Researcher: A glutamine on one helix of the target, a four helix bundle protein from Flavobacteriales, hydrogen-bonds to this antibody Fv's backbone.

The target is: MIISVKLAPETLFLVHKVLLDEIQTKPADTRAKKALKSILIELFNVFVKKCISYGNSPNGRSRTVNLKYYQADKLCDILCSLLQSASFGMNEYNKLDMLKNELHQKLL

The starting design is: VH: EVQLQESGAELVRPGTSVKMSCKAAGYTFTNSYMGWVKQRPGHGLEWIGDINLKNGKINYNEKFKGKATLTADTSSSTAYMQLSSLTSEDSALYYCARRDFFLPIFYDYWGQGTLVTVSA VL: DIVMTQSPASLSASVGETVTITCRASENINKFLTWYQQKQGKSPQLLVYNADSLAEGVPSRFSGSGSGTQFSLKINSLQPEDFGSYYCQHTLTLPFTFGTGTKLEIK

Predicted structure:
């Protein structure tokens, strides 16, 4: 089951950075946290491929990101957690919140 | 054109502190991390830490906690590193390097290095 | 900490030869691997990121490969400007450690 979202370049790059920050800064010292980090790395690899591809042809157009159901579910969870606990500027917050809500609807 | 200009060489005595600067130009300073890297002959490159220039969060290599202090002044687009309680082991070339928010998995621009010599 | 080990530590080669430098991580770092080139007396410069993506302006004779714990940097048809030191670095988790370095010298 594939969940697809169409992302403007700014949102695409914001999400991949948010995922990378989680990967790089959060410890994975338990089996459960290691399992979560493995999914975060998969998600990041999906997004970074799109970011690199966009960088090769920066045309301002949105890109479609295709996620497996469990990837979309985990991304939605991560965004929800970060929007509650992390400090974002208003523009970044709104972009992440809109994506979280889109994912939530598509996962129903 | 992205440029990172580091402060000049320092000759200092053991037990003192030194503060070096890295002035950025040609890009939006606050959309990046500034990393710091130590290079000694025969020891390669050592990652000291970095600072998120948007929110001020700092990540240190545990080896350099208590030795290095990272700060920044966004109004002057300048990052700083202070080394405290200097010993001969701190004699090295110190680079600043940018990790851009665009693809923050590498350091794409490096300063020219600040040479620190600790001599009794 | 993730230990990054490069091989060989030193390498002599002639202009026109093809060489391969390797980097090994003590833990799985996926593709979070970057290669830098440092010419004598200069700052490091980005060559390859995400294990196999060439940085802008890097000649196509450079190529990176690998995933997990084993990575390679290949230089086809060496040019005089390619001599210097090469470092790998991981950026999976803090601290972002560098490899031990490989010095590439002209034969």
């Amino acid at each position: 089951m594939i969940i697809s979202v169409k992302l403007a370049p700014e949102t695409l790059f914001l999400v991949h950075k948010v995922l990378l920050d989680e990967i790089q800064t959060k410890p994975a010292d338990t089996r459960a946290k290691k399992a979560l980090k493995s999914i975060l790395i998969e998600l990041f690899n999906v997004f970074v491929k799109k970011c690199i591809s966009y960088g090769n042809s920066p045309n301002g157009r949105s890109r479609t990101v295709n996620l497996k159901y469990y990837q979309a579910d985990k991304l939605c969870d991560i965004l929800c957690s970060l929007l509650q606990s992390a400090s974002f500027g208003m523009n970044e917050y709104n972009k992440l919140d809109m994506l979280k809500n889109e994912l939530h609807q598509k996962l129903l | 054109e992205v440029q990172l200009q580091e402060s000049g060489a320092e000759l200092v005595r053991p037990g003192t502190s030194v503060k070096m600067s890295c002035k950025a130009a040609g890009y939006t300073f606050t959309n990046s991390y500034m990393g710091w890297v130590k290079q000694r002959p025969g020891h390669g490159l050592e990652w000291i830490g970095d600072i998120n220039l948007k929110n001020g969060k700092i990540n240190y290599n545990e080896k350099f906690k208590g030795k290095a202090t990272l700060t920044a002044d966004t109004s002057s687009s300048t990052a700083y590193m202070q080394l405290s309680s200097l010993t001969s082991e701190d004699s090295a070339l110190y680079y600043c390097a940018r990790r851009d928010f665009f693809l923050p998995i590498f350091y794409d621009y490096w300063g020219q290095g600040t040479l620190v010599t600790v001599s009794a | 900490d993730i230990v990054m080990t490069q091989s060989p530590a030193s390498l002599s080669a002639s202009v026109g030869e093809t060489v391969t430098i390797t980097c090994r991580a003590s833990e799985n770092i996926n593709k979070f691997l970057t290669w830098y080139q440092q010419k004598q007396g200069k700052s490091p410069q980005l060559l390859v990121y995400n294990a196999d993506s060439l940085a802008e302006g890097v000649p196509s004779r450079f190529s990176g490969s690998g995933s997990g714990t084993q990575f390679s940097l290949k230089i086809n048809s060496l040019q005089p400007e390619d001599f210097g030191s090469y470092y790998c670095q991981h950026t999976l988790t803090l601290p972002f450690t560098f490899g031990t370095g490989t010095k590439l010298e002209i034969k």

Modeller: All structures and outcomes here come from computation rather than measurement. Numbering is sequential along each chain. Binder residues carry VH or VL; the rest are the target's.

Researcher: Take VH F101Y with VL F96K. The phenylalanines rest on Lys17 and Gln24, respectively. Tell me plainly whether this helps or harms binding.

Modeller: It harms predicted binding badly, and no reliable pose emerges. Losing the ring against Gln24 may matter, but either swap could be responsible.

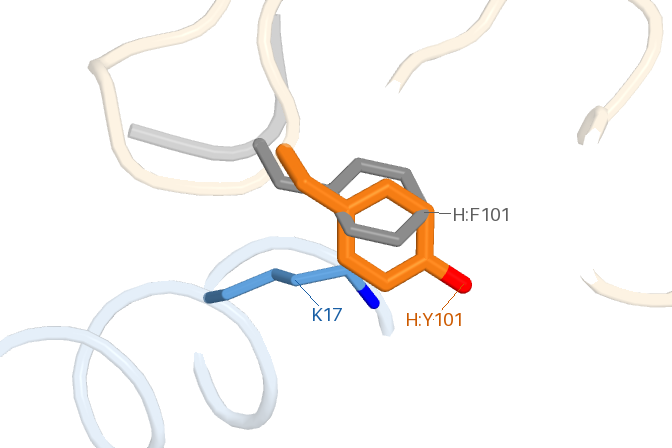
VH F101Y overlaid on the earlier pose near Lys17, with the old side chain gray, the new orange and target residues blue. Dashes in these pictures mark polar contacts in a single prediction; the discussion ignores those that don't recur across predictions.

Researcher: Could VH N52D, VH F102L and VL T93L boost binding? VH Asn52 has no steady partner, VH Phe102 meets Phe13 and His16, and VL Thr93 grazes Ile23, Gln24 and Lys37.

Modeller: Yes, a large boost is predicted, and all three carry forward. VH Asp52 forms a salt bridge with Lys17, VH Leu102 adds Cys51, and VL Leu93 covers Thr25 and Pro27. Together, charge pairing and added packing probably outweigh VL contacts lost at Ile41, Asn45 and Ile52.

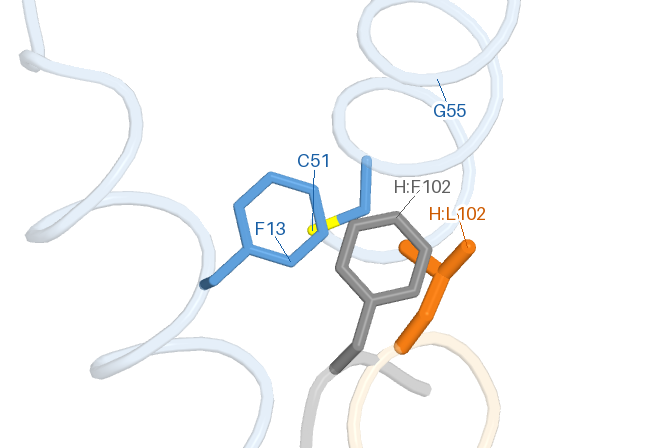
VH F102L beside Phe13, Cys51 and Gly55.

Researcher: Do VH R99Y and VL L92P reduce affinity? The arginine hydrogen-bonds to Gln24; the leucine brushes Ile23, Gln24 and Ile41.

Modeller: Yes, modelled affinity decreases. The tyrosine finds Leu20 and the proline Ile23, Gln24 and Phe44, but the pose shifts. That breaks the backbone bond to His16 and other packing on Leu20, probably a poor trade.

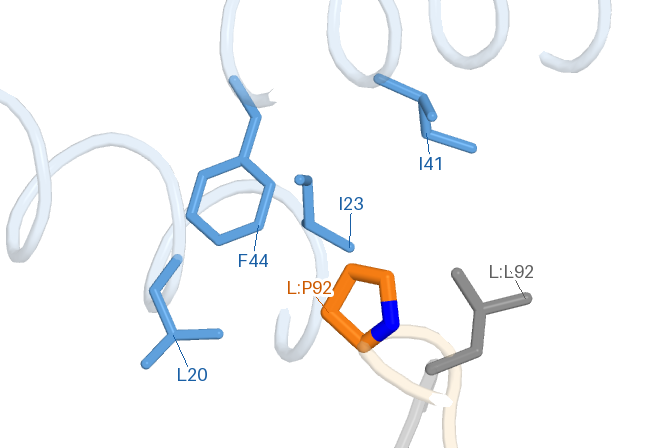
VL L92P among Leu20, Ile23, Ile41 and Phe44.

Researcher: After VH Y33M, VL F32R and VL L92Y, how well does it bind? VH Tyr33 hydrogen-bonds to Asp21, VL Phe32 covers Leu20, Ile41 and Phe44, and VL Leu92 makes only glancing contact.

Modeller: Far less well, by prediction, with no dependable pose. Arginine's charge plausibly suits that hydrophobic patch poorly, though its effect isn't isolated.

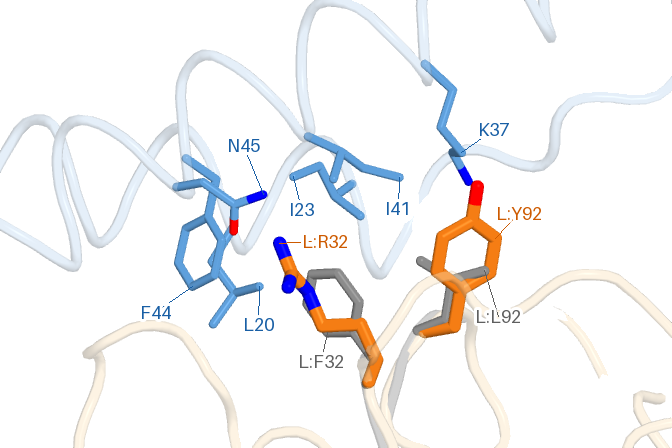
VL F32R and L92Y overlaid on the earlier pose near Leu20, Ile23, Ile41 and Phe44.

Researcher: Do VH L102I and VL F32Y help or harm? The leucine lies against Phe13 and Cys51, the phenylalanine on that hydrophobic patch.

Modeller: They harm computed binding greatly. VH Ile102 loses Cys51, and VL Tyr32 only skims Ile41, Phe44 and Asn45. Its hydroxyl may be costly to bury there.

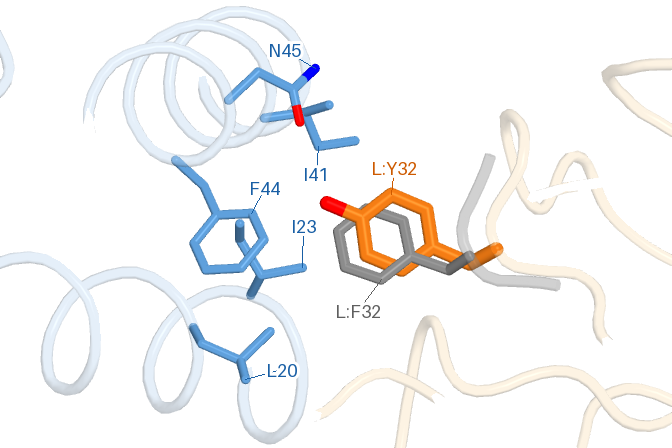
VL F32Y near Leu20, Ile41, Phe44 and Asn45.

Researcher: Could VL F32Y, L92E and L93R boost binding? They replace the same ring, the loosely engaged leucine, and the leucine on Thr25 and Pro27.

Modeller: No, predicted binding falls sharply. The binder sits differently, with VL Tyr32 at Asp77 and Cys80, VL Glu92 paired with Lys100, and VL Arg93 unengaged. The original site probably disfavors this more polar combination.

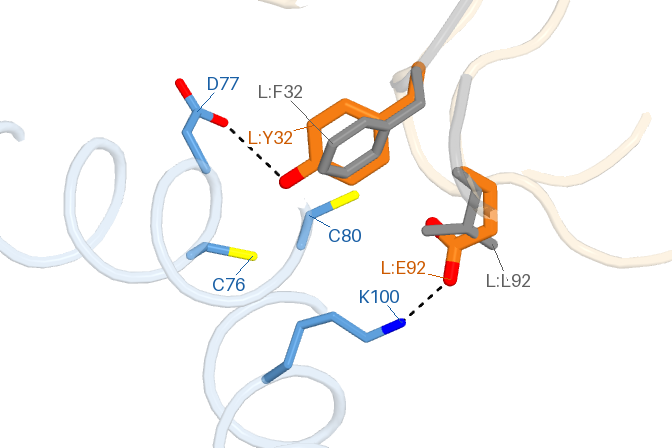
VL F32Y and L92E near Asp77, Cys80 and Lys100, with the old binder overlaid on the new pose.

Researcher: Does VL F32Y reduce affinity when paired with VH L103V, whose leucine touches Ile52?

Modeller: Yes, expected affinity drops steeply, and the pose is uncertain. Valine may be too short, but VL Tyr32 recurs in large losses, making it the stronger suspect.

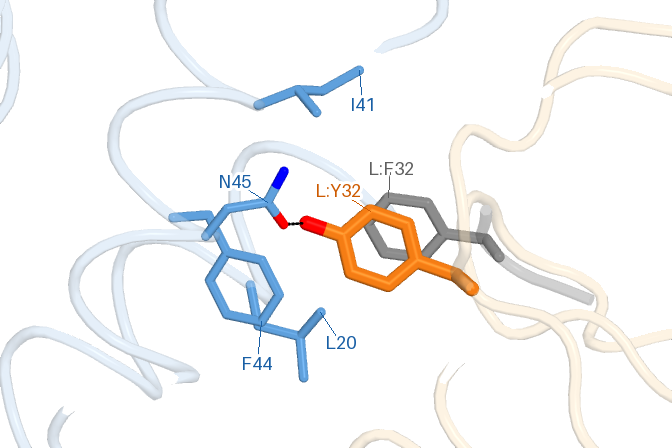
VL F32Y with Leu20, Ile41, Phe44 and Asn45.

Researcher: After VH L102Y, VL N30V and VL L93D, how well does it bind? The old residues touch Phe13 and Cys51, Ile41, and Thr25 and Pro27, respectively.

Modeller: Much less well in the model, with no trustworthy placement. Aspartate may be a poor substitute for leucine against Pro27, but the swaps can't be separated.

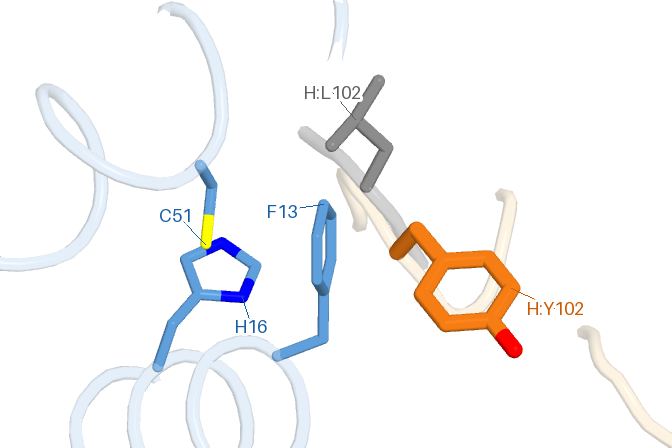
VH L102Y near Phe13, His16 and Cys51.

Researcher: Tell me whether VH F101L with VL F32W helps or harms. The first ring lies on Lys17, the second on Leu20, Ile41 and Phe44.

Modeller: It helps predicted binding, making this the best design so far. VL Trp32 keeps the patch and adds Ile23 and Gln24, while VH Leu101 merely brushes His16. The broader ring probably compensates for VH hydrogen bonds lost to Asp21 and Gln24.

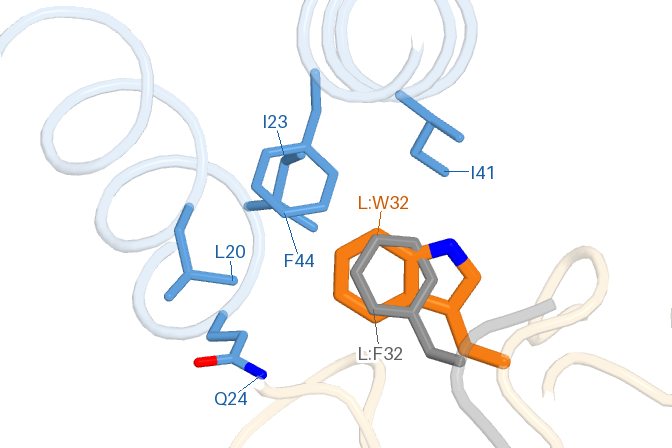
VL F32W among Leu20, Ile23, Gln24, Ile41 and Phe44.

Researcher: Could VH L102I and VL N30I boost binding? The leucine meets Phe13, Cys51 and His16; the asparagine meets Ile41.

Modeller: No, they are expected to reduce it. Both isoleucines keep those partners, so the contacts don't explain the decline.

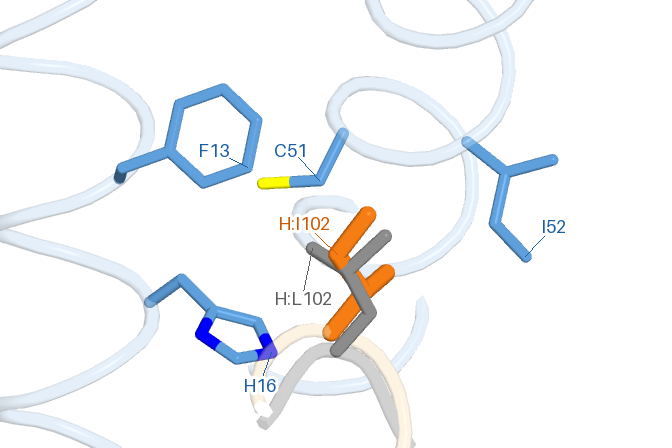
VH L102I beside Phe13, His16, Cys51 and Ile52.

Researcher: Do the reversions VH L101F and VL L93T reduce affinity? The first leucine grazes His16; the second spans Thr25, Lys26 and Pro27.

Modeller: No, computed affinity seems steady, and the leucines stay. VH Phe101 regains Lys17 and bonds through its backbone to His16, while VL Thr93 hydrogen-bonds to Lys37. New polar contacts may offset lost packing, including that of VH Leu102 on Phe13.

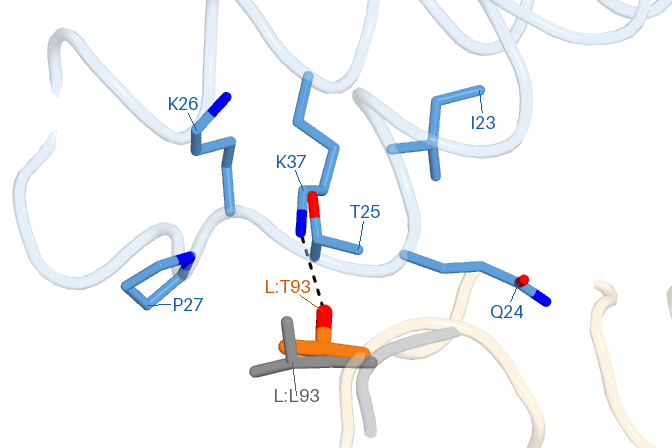
VL L93T near Thr25, Lys26, Pro27 and Lys37.

Researcher: After VH K57M and R99H, how well does it bind? The lysine has no stable contact, and the arginine now just brushes Gln24.

Modeller: Less well, the prediction says. VH Met57 skims Lys17 and Asp21, and VH His99 lacks a steady partner. VH Tyr33 and VH Pro104 come off Leu20, so the arginine may support the surrounding loops.

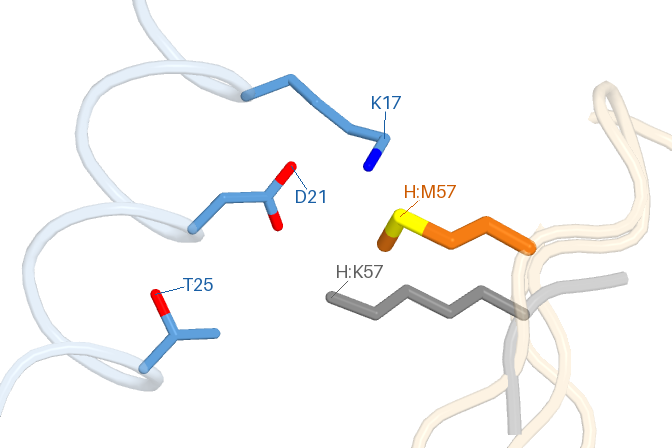
VH K57M near Lys17, Asp21 and Thr25.

Researcher: Do VL D52N, L94A and F96K help or harm? The aspartate has no regular partner, the leucine bonds backbone to backbone with Gln24, and the phenylalanine leans on Gln24.

Modeller: They harm modelled binding severely, leaving no credible pose. VL Lys96 again accompanies a large loss, suggesting that Gln24 favors the phenyl ring.

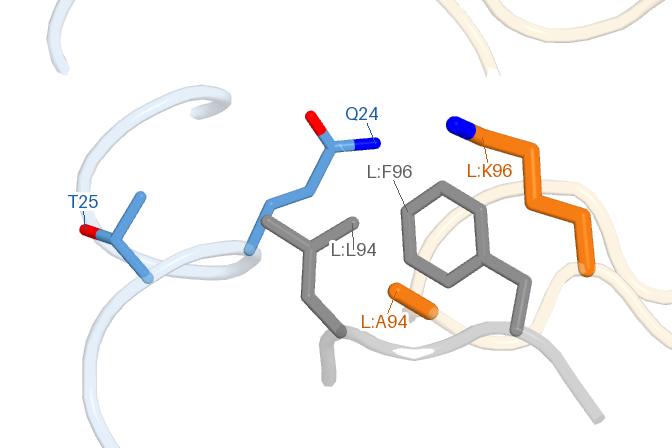
VL L94A and F96K beside Gln24 and Thr25.

Researcher: Could VH K57Q and L102Y boost binding? They replace the unengaged lysine and the leucine on Phe13 and Cys51.

Modeller: Yes, predicted binding improves, and both are kept. VH Tyr102 retains those contacts and the His16 backbone bond, and reaches Ile52 and Gly55. VH Gln57 only grazes Lys17 and Asp21, so the tyrosine's reach is the likelier cause. Its earlier poor showing may reflect the accompanying swaps.

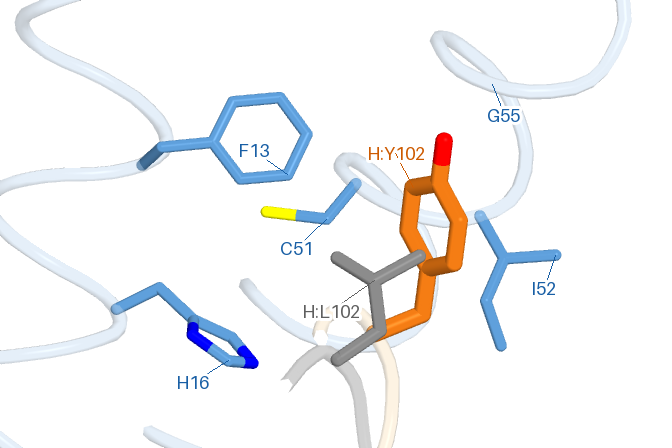
VH L102Y among Phe13, His16, Cys51, Ile52 and Gly55.

Researcher: Do VH R99K, VL L93M and VL F96W reduce affinity? The arginine skims Leu20 and Gln24, the leucine covers Thr25 and Pro27, and the phenylalanine meets Gln24.

Modeller: Yes, computed affinity decreases greatly. VL Trp96 still meets Gln24, but VL Met93 makes only faint contacts and VH Lys99 no steady ones. Looser packing around Pro27 may contribute.

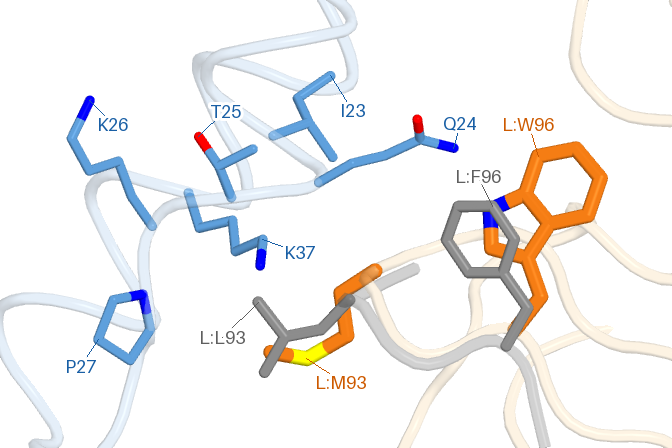
VL L93M and F96W near Gln24, Thr25, Pro27 and Lys37.

Researcher: After VH L101I, VL L92N and VL F96I, how well does it bind? The old residues now rest on Phe13, Ile23 and Gln24, respectively.

Modeller: It is expected to bind far less well. VL Asn92 hydrogen-bonds to Lys37, but VH Ile101 leaves Phe13, and VL Ile96 and VL Trp32 leave Gln24. That lost packing, with the broken His16 backbone bond, probably outweighs the gain.

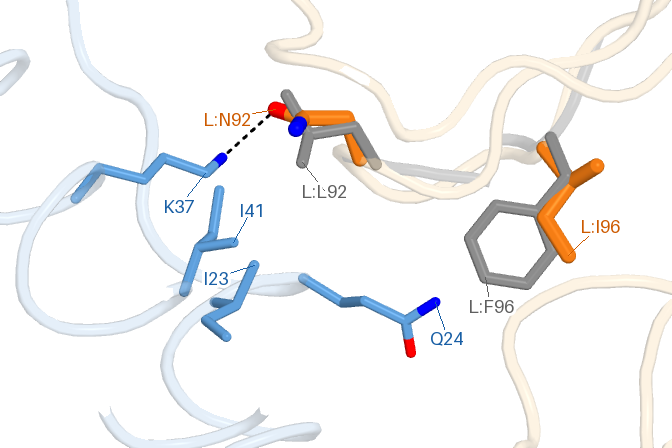
VL L92N and F96I near Ile23, Gln24, Lys37 and Ile41.

Researcher: Which design comes out best overall?

Modeller: The one with VH N52D, K57Q, F101L and F102Y plus VL F32W and T93L, predicted to bind far better than the start, with a confidently modelled interface.

Its sequence is: VH: EVQLQESGAELVRPGTSVKMSCKAAGYTFTNSYMGWVKQRPGHGLEWIGDIDLKNGQINYNEKFKGKATLTADTSSSTAYMQLSSLTSEDSALYYCARRDLYLPIFYDYWGQGTLVTVSA VL: DIVMTQSPASLSASVGETVTITCRASENINKWLTWYQQKQGKSPQLLVYNADSLAEGVPSRFSGSGSGTQFSLKINSLQPEDFGSYYCQHTLLLPFTFGTGTKLEIK

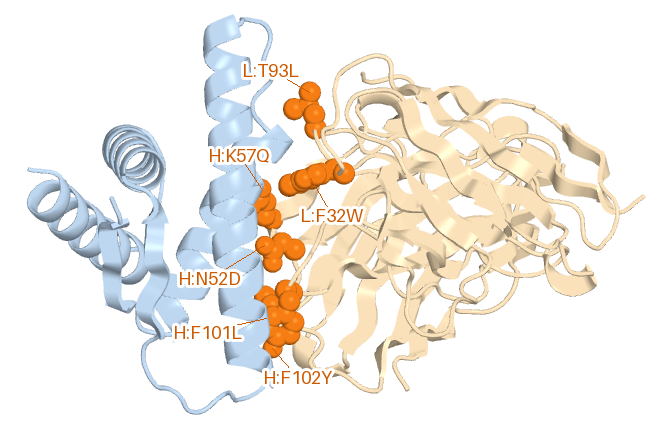
The final complex, with the target pale blue, the binder pale orange and side chains that differ from the start as orange spheres.

Researcher: What does this target want from a binder?

Modeller: The predictions favor broad aromatics on its hydrophobic helix faces: VL Trp32 over Leu20, Ile23 and Phe44, and VH Tyr102 between Phe13 and Ile52, beside nonpolar VH Leu103, Pro104 and Ile105. They favor an acid at VH 52 for Lys17, and Gln24 held by the backbones of VL Thr91 and VL Leu94, with VL Phe96 alongside. VL 93 appears to accept leucine or threonine.

They disfavor tyrosine or arginine at VL 32, isoleucine at VH 102, charge at VL 93, and replacing VL Phe96 or VH Arg99. Since the swaps all come in combinations, each preference remains an inference.